# Designing a minibinder against an Mrr domain protein

A loop tyrosine, offering both an aromatic face and a hydroxyl group, marks the site studied here on a restriction endonuclease type IV Mrr domain-containing protein from Hyphomicrobiales. Other loops and helices, rich in charged residues, complete the surface.

Target sequence: MLAGLEQEFLALREMDDTPQQRGYAFERFLKRWCDAWGLDARGSFTTTGEQIDGAFQHDTNTYLIEAKWHARPVDAAMLHGFQGKLRMRPVWTRGLYVSYGGFSDPSSDAFFSERLIMMDGADIYHALRLRLDLGEVIRRKVRHHSERRQPLAPVTDLFPA

Starting minibinder, 81 residues: GRPLTAKEEFLPMLRFNFPDYHKWFKKEHGRPPSLKDFRKFRRYFRRQSRGMLEAEGETEESDEEENEEENEEILEEFNRQ

Every structure and every change in binding described here is a computed prediction, and none is a measurement. Each variant is compared with the working design, the best one so far, and its edits carry forward only if it ranks better.

## The Pro154 and Tyr100 loops of the target

Problem: What happens when Gln48, on binder helix 2, is changed to Arg?

Solution: The variant ranks worse and is dropped. The glutamine rests against target Pro154 and makes a backbone hydrogen bond to Thr156. With arginine, the binder cannot be placed reliably, so no new contacts explain the loss.

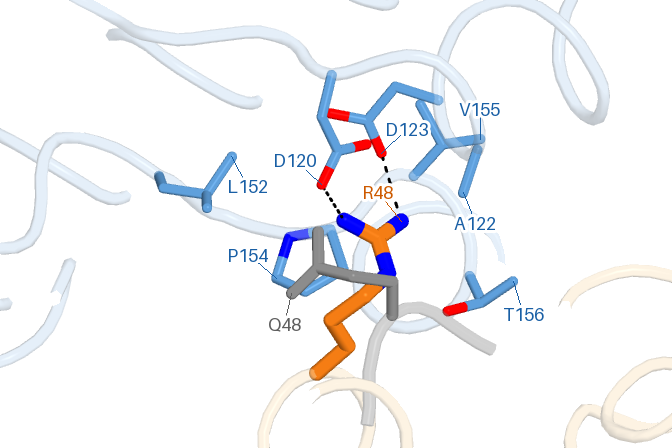
Gln48 to Arg near target Asp120, Asp123 and Pro154, with the old side chain gray, the new one orange and target residues blue. Dashes in these pictures mark polar contacts in a single prediction; a bond that most other predictions lack is treated as absent in the text.

Problem: How does Asn17 to Leu, on binder helix 1, fare?

Solution: It is predicted to boost binding greatly, and Leu17 joins the working design. Asparagine touches and hydrogen bonds to target Tyr100. Leucine gives up that bond but lies against Tyr100, Gly121 and Ala122, suggesting that this largely nonpolar patch suits a medium-sized hydrophobic side chain. Binder Asp20 also moves its hydrogen bond from target Trp69 to Tyr100.

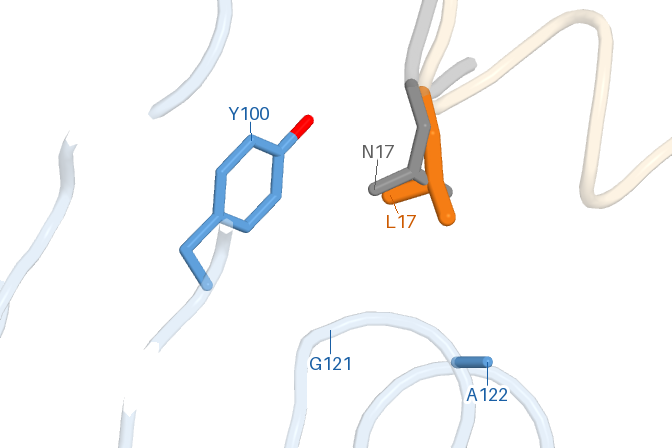
Asn17 to Leu beside target Tyr100, Gly121 and Ala122.

## Binder helix 2 and the N-terminal loop

Problem: What follows from changing binder Phe45 to Lys?

Solution: By the model, this variant is far less likely to bind. The phenylalanine ring covers target Ala122, whereas the lysine variant has no dependable bound structure. Putting a charge against a small nonpolar side chain is a plausible cost.

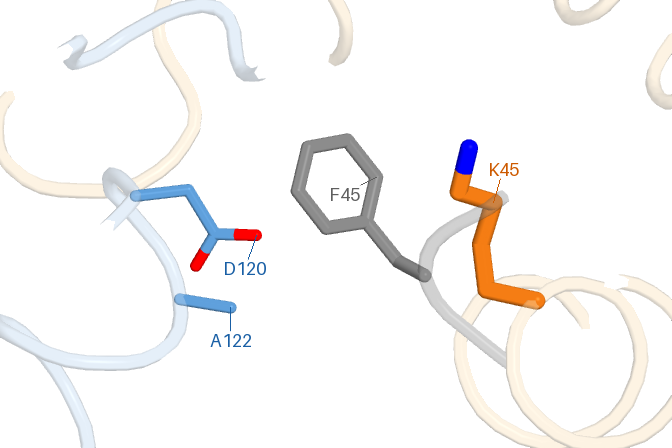
Phe45 to Lys, overlaid on the earlier design's pose, with target Asp120 and Ala122.

Problem: How does binder Gln48 to Tyr compare?

Solution: The edit is predicted to be tolerated, without gain, so glutamine stays. Tyrosine keeps the contact with target Pro154, loses the backbone bond to Thr156, hydrogen bonds to Asp120 and Asp123, and reaches Ala122 and His126. Binder Arg47 also meets target Pro154. A broader set of contacts need not make a better predicted binder.

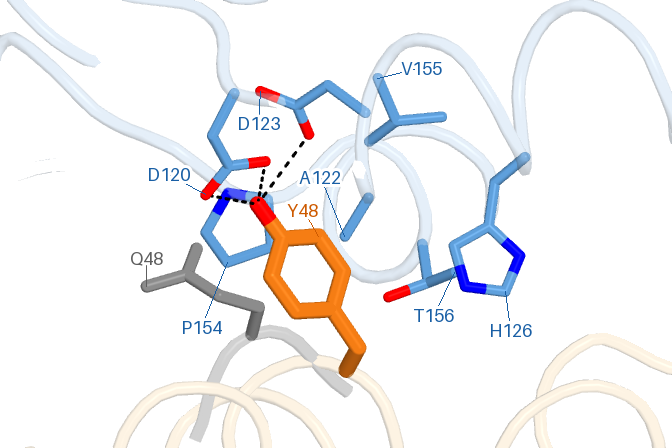
Gln48 to Tyr among target Asp120, Asp123, His126 and Pro154.

Problem: What does Gly51 to Arg do, further along binder helix 2?

Solution: It ranks about the same and is not kept. Glycine makes a backbone hydrogen bond to target Asp157. Arginine could in principle pair with that acid, but it finds no lasting partner on the target.

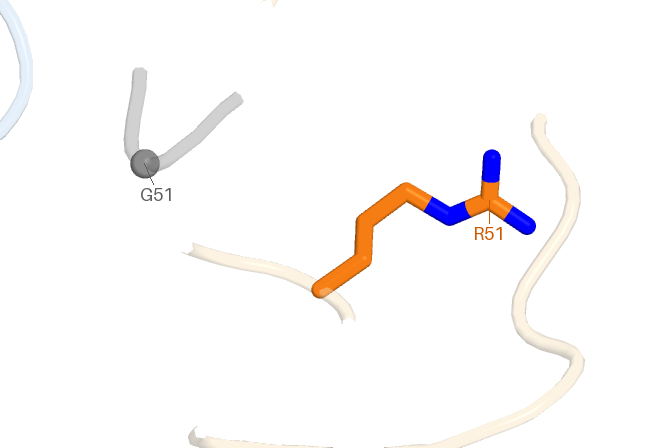
Gly51 to Arg, with the old binder overlaid on the new pose and no target residue near enough to draw.

Problem: What is the effect of Leu4 to Pro in the binder's N-terminal loop?

Solution: Predicted binding is essentially unchanged, and leucine remains. Leucine only grazes target Leu130, and proline only grazes Arg129 and Leu130, as befits a peripheral position. Binder Asp20 loses its salt bridge to target Arg22 without evident cost.

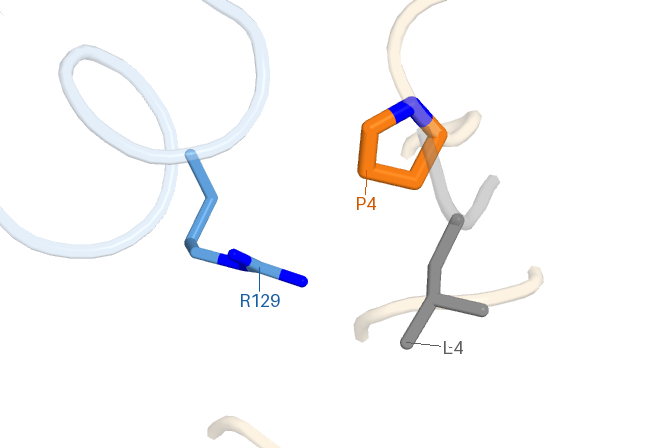
Leu4 to Pro near target Arg129.

## Binder helix 1 and the target's Phe103 loop

Problem: How does the binder fare with Phe16 to Trp, Leu17 to Phe and Tyr21 to Leu on helix 1, plus Tyr44 to Phe on helix 2?

Solution: It becomes a far poorer predicted binder, with no trustworthy placement on the target. In the working design, Phe16 nestles among target Phe9, Leu10, Arg13 and Tyr125, while binder Tyr21 merely brushes target Ala71. Larger rings at positions 16 and 17 may crowd the interface. Phe44 also lacks the hydroxyl that lets tyrosine hydrogen bond to target Asp120 and the Phe103 backbone. No single edit can be blamed.

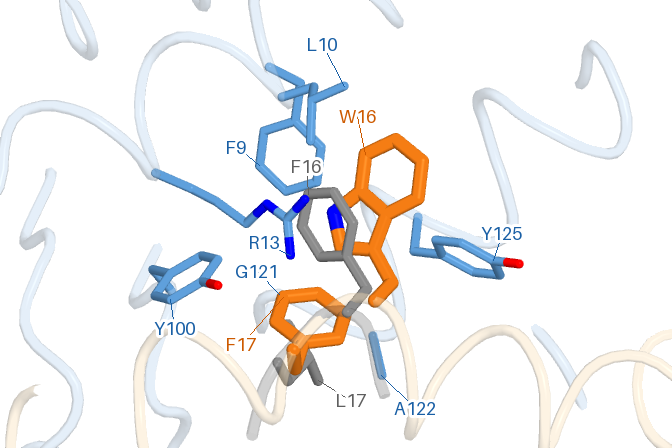
Phe16 to Trp and Leu17 to Phe, with target Phe9, Leu10, Arg13, Tyr100 and Tyr125.

Problem: What comes of combining binder Met13 to Lys, Asp20 to Ser, Tyr44 to Val and Arg50 to Lys?

Solution: The set is predicted to be severely damaging, and the bound arrangement becomes uncertain. Lysine brings a charge to where Met13 lies against target Ala122, Tyr125 and His126. Serine cannot reproduce Asp20's salt bridge to target Arg22, and valine lacks Tyr44's ring and hydroxyl. Binder Arg50 has only a glancing contact with target Asp157, so its edit may matter least, though none is isolated.

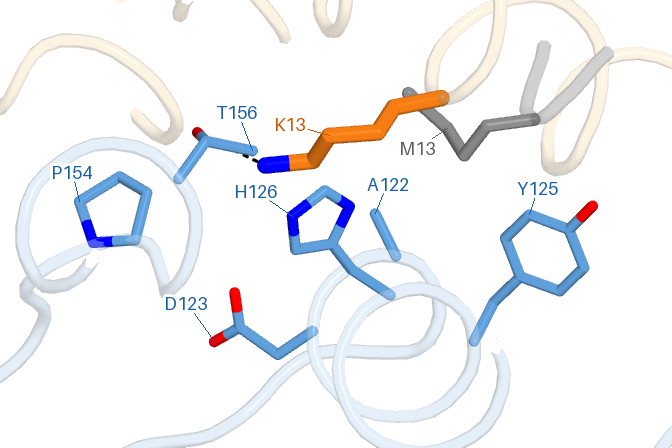
Met13 to Lys beside target Ala122, Tyr125 and His126.

Problem: Where does a binder with Glu9 to Pro, Leu17 to Val, Asp20 to Tyr and Tyr44 to Thr rank?

Solution: It ranks far worse, and no convincing complex emerges. The edits remove the acids that pair with target Arg129 and Arg22, and shorten the side chains facing target Tyr100 and Gly102. Proline may also disturb binder helix 1. These possible causes cannot be separated.

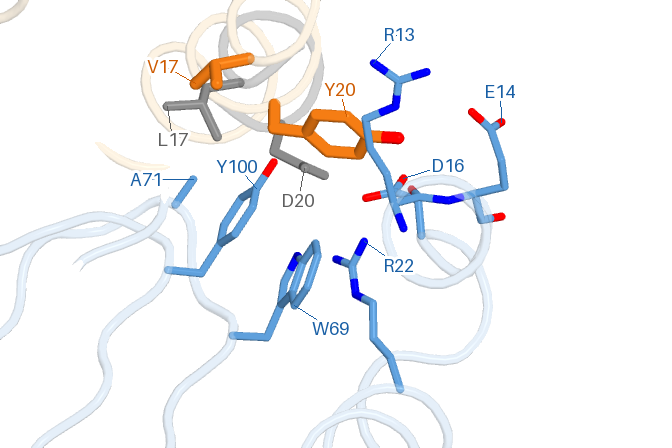
Asp20 to Tyr and Leu17 to Val, overlaid on the earlier design's pose, with target Arg22, Trp69 and Tyr100.

Problem: What does binder Tyr44 to Asn do alone?

Solution: It is predicted to diminish binding, so tyrosine stays. The ring lies on target Gly102 and Pro106, and the residue hydrogen bonds to Asp120 and the Phe103 backbone. The shorter asparagine hardly reaches this surface, which suggests that polarity without length is insufficient. Binder Asp20 and Gln48 also lose their contacts with target Arg22 and Pro154, respectively.

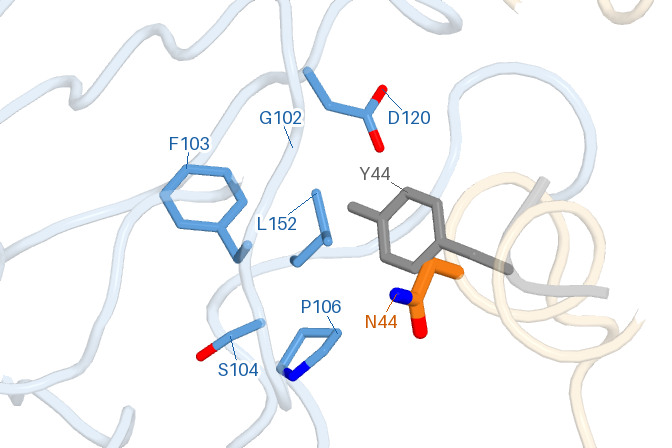
Tyr44 to Asn near target Gly102, Phe103, Pro106 and Asp120.

## Around target Pro154 and Thr156

Problem: How does Gln48 to Glu, on binder helix 2, affect the design?

Solution: The model finds it about as likely to bind, and the edit is left behind. Glutamate, similar in shape to glutamine, still leans on target Pro154 but loses the backbone bond to Thr156. Its charge gains no salt bridge to the target.

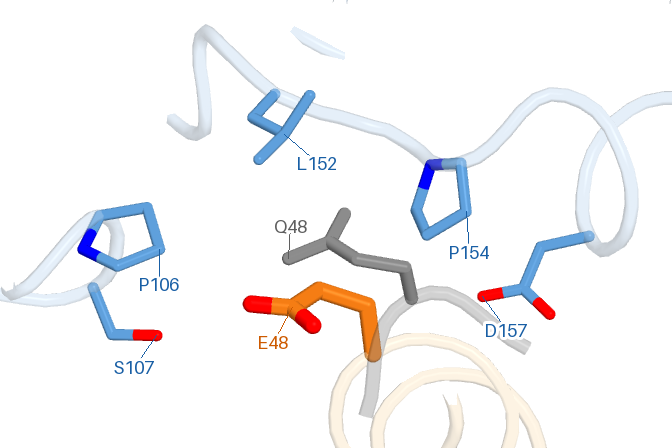
Gln48 to Glu, with the old binder overlaid on the new pose, near target Leu152, Pro154 and Asp157.

Problem: What about binder Ser49 to Phe, one position along?

Solution: This is a poorer predicted binder, and serine stays. Serine just skims target Thr156, while phenylalanine presses on both Thr156 and His126. Meanwhile, binder Glu9 loses its hydrogen bond and packing with target Tyr125, so the added bulk may shift the binder at helix 1's expense.

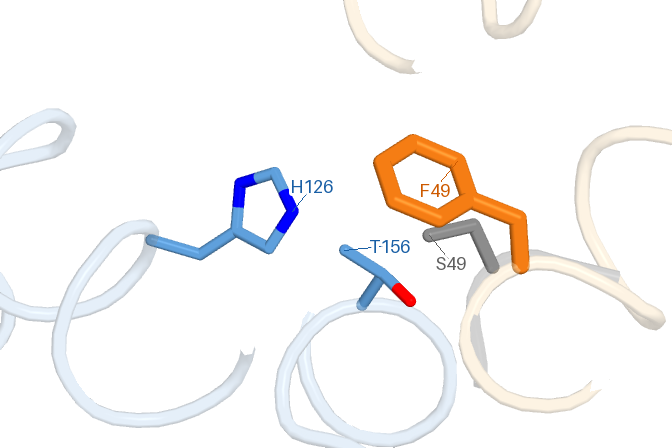
Ser49 to Phe with target His126 and Thr156.

Problem: What results from binder Arg47 to Gly, on the same helix?

Solution: It is predicted to be tolerated, but is not adopted. Arginine has no persistent target contact, and glycine comes only faintly into contact with target Pro154 and Asp157. This side chain appears to contribute little.

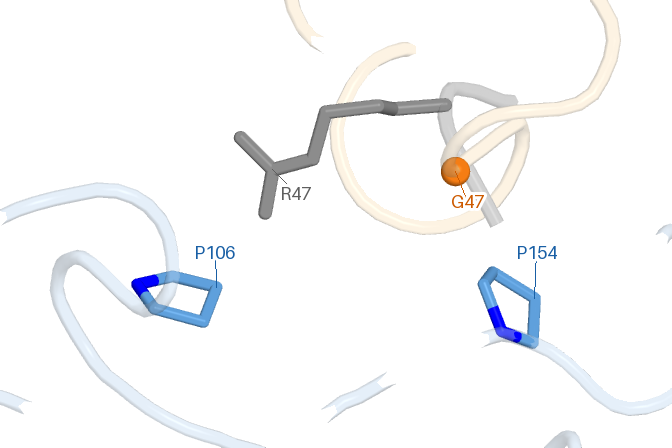
Arg47 to Gly near target Pro106 and Pro154.

## The charged flanks of the site

Problem: How does Pro12 to Arg, within binder helix 1, fare?

Solution: It is predicted to be highly advantageous, and Arg12 enters the working design. The direct contacts do not explain this: proline scarcely meets target Tyr125, and arginine sits near the like charge of target Arg129. Since proline disrupts helical hydrogen bonding, removing it may let helix 1 settle better. Consistent with such a shift, binder Phe16 gains contact with target Tyr100, and binder Pro19 with target Arg13. Binder Asp20 returns its hydrogen bond to target Trp69, while binder Leu17 loses touch with target Ala122.

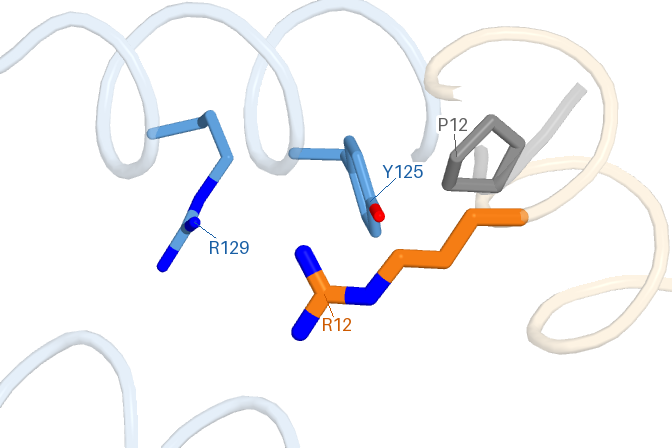
Pro12 to Arg beside target Tyr125 and Arg129.

Problem: What happens with binder Pro19 to Tyr and Lys27 to Glu on helix 1, Gln48 to Arg on helix 2, and Asn67 to Ser on helix 3?

Solution: The variant ranks better, and all four edits are kept. Tyr19 retains proline's contact with target Arg13 and adds packing and a hydrogen bond to Asp16. Where Gln48 now hydrogen bonds to target Asp120, arginine forms salt bridges with Asp120 and Asp123 and bonds to the Leu152 backbone, despite the nearby positive charge of target Lys141. Binder positions 27 and 67 make no stable target contact before or after. Gln48 to Arg alone ranks worse in the starting design, so it may depend on its surroundings, or the other edits may supply the gain.

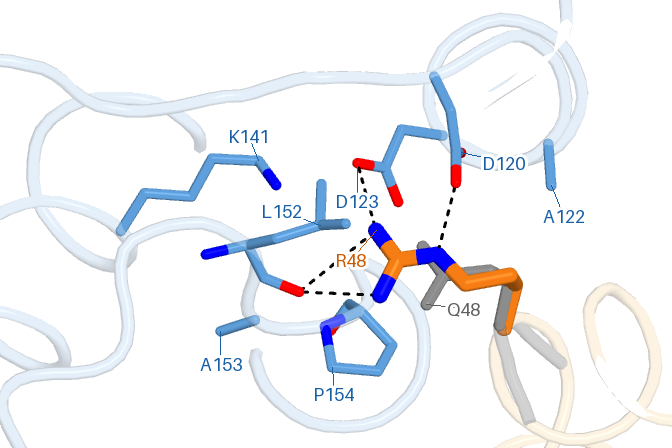
Gln48 to Arg among target Asp120, Asp123, Lys141 and Leu152.

## The whole interface

This last variant is the best overall, a far better predicted binder than the start, with a confidently modelled interface.

Final sequence: GRPLTAKEEFLRMLRFLFYDYHKWFKEEHGRPPSLKDFRKFRRYFRRRSRGMLEAEGETEESDEEESEEENEEILEEFNRQ

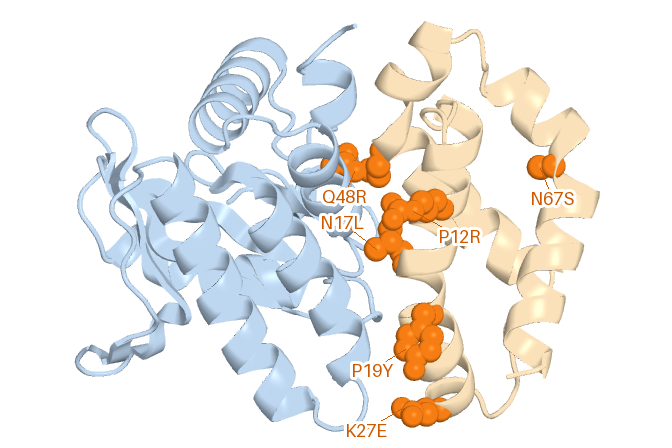
The final complex, with the target pale blue, the binder pale orange and side chains that differ from the start as orange spheres.

The predictions favor a hydrophobic core of binder Met13, Phe16, Leu17 and Phe45 over the target surface around Tyr100, Ala122 and Tyr125. At binder position 44 they favor tyrosine, which combines a ring with a far-reaching hydroxyl. Around this core, binder Glu9, Asp20 and Lys23 meet opposite charges on target Arg129, Arg22 and the Asp16 and Asp17 pair, though none is tested alone.

The clearest predicted gains come from leucine at binder position 17 and from arginine replacing proline at 12. Tyr19 and Arg48 are supported only as part of a group, and positions 4, 47 and 51 tolerate the edits tried. The predictions disfavor lysine at 45, a short polar side chain at 44, a bulky ring at 49, and the combined replacements tried across helix 1 and Tyr44.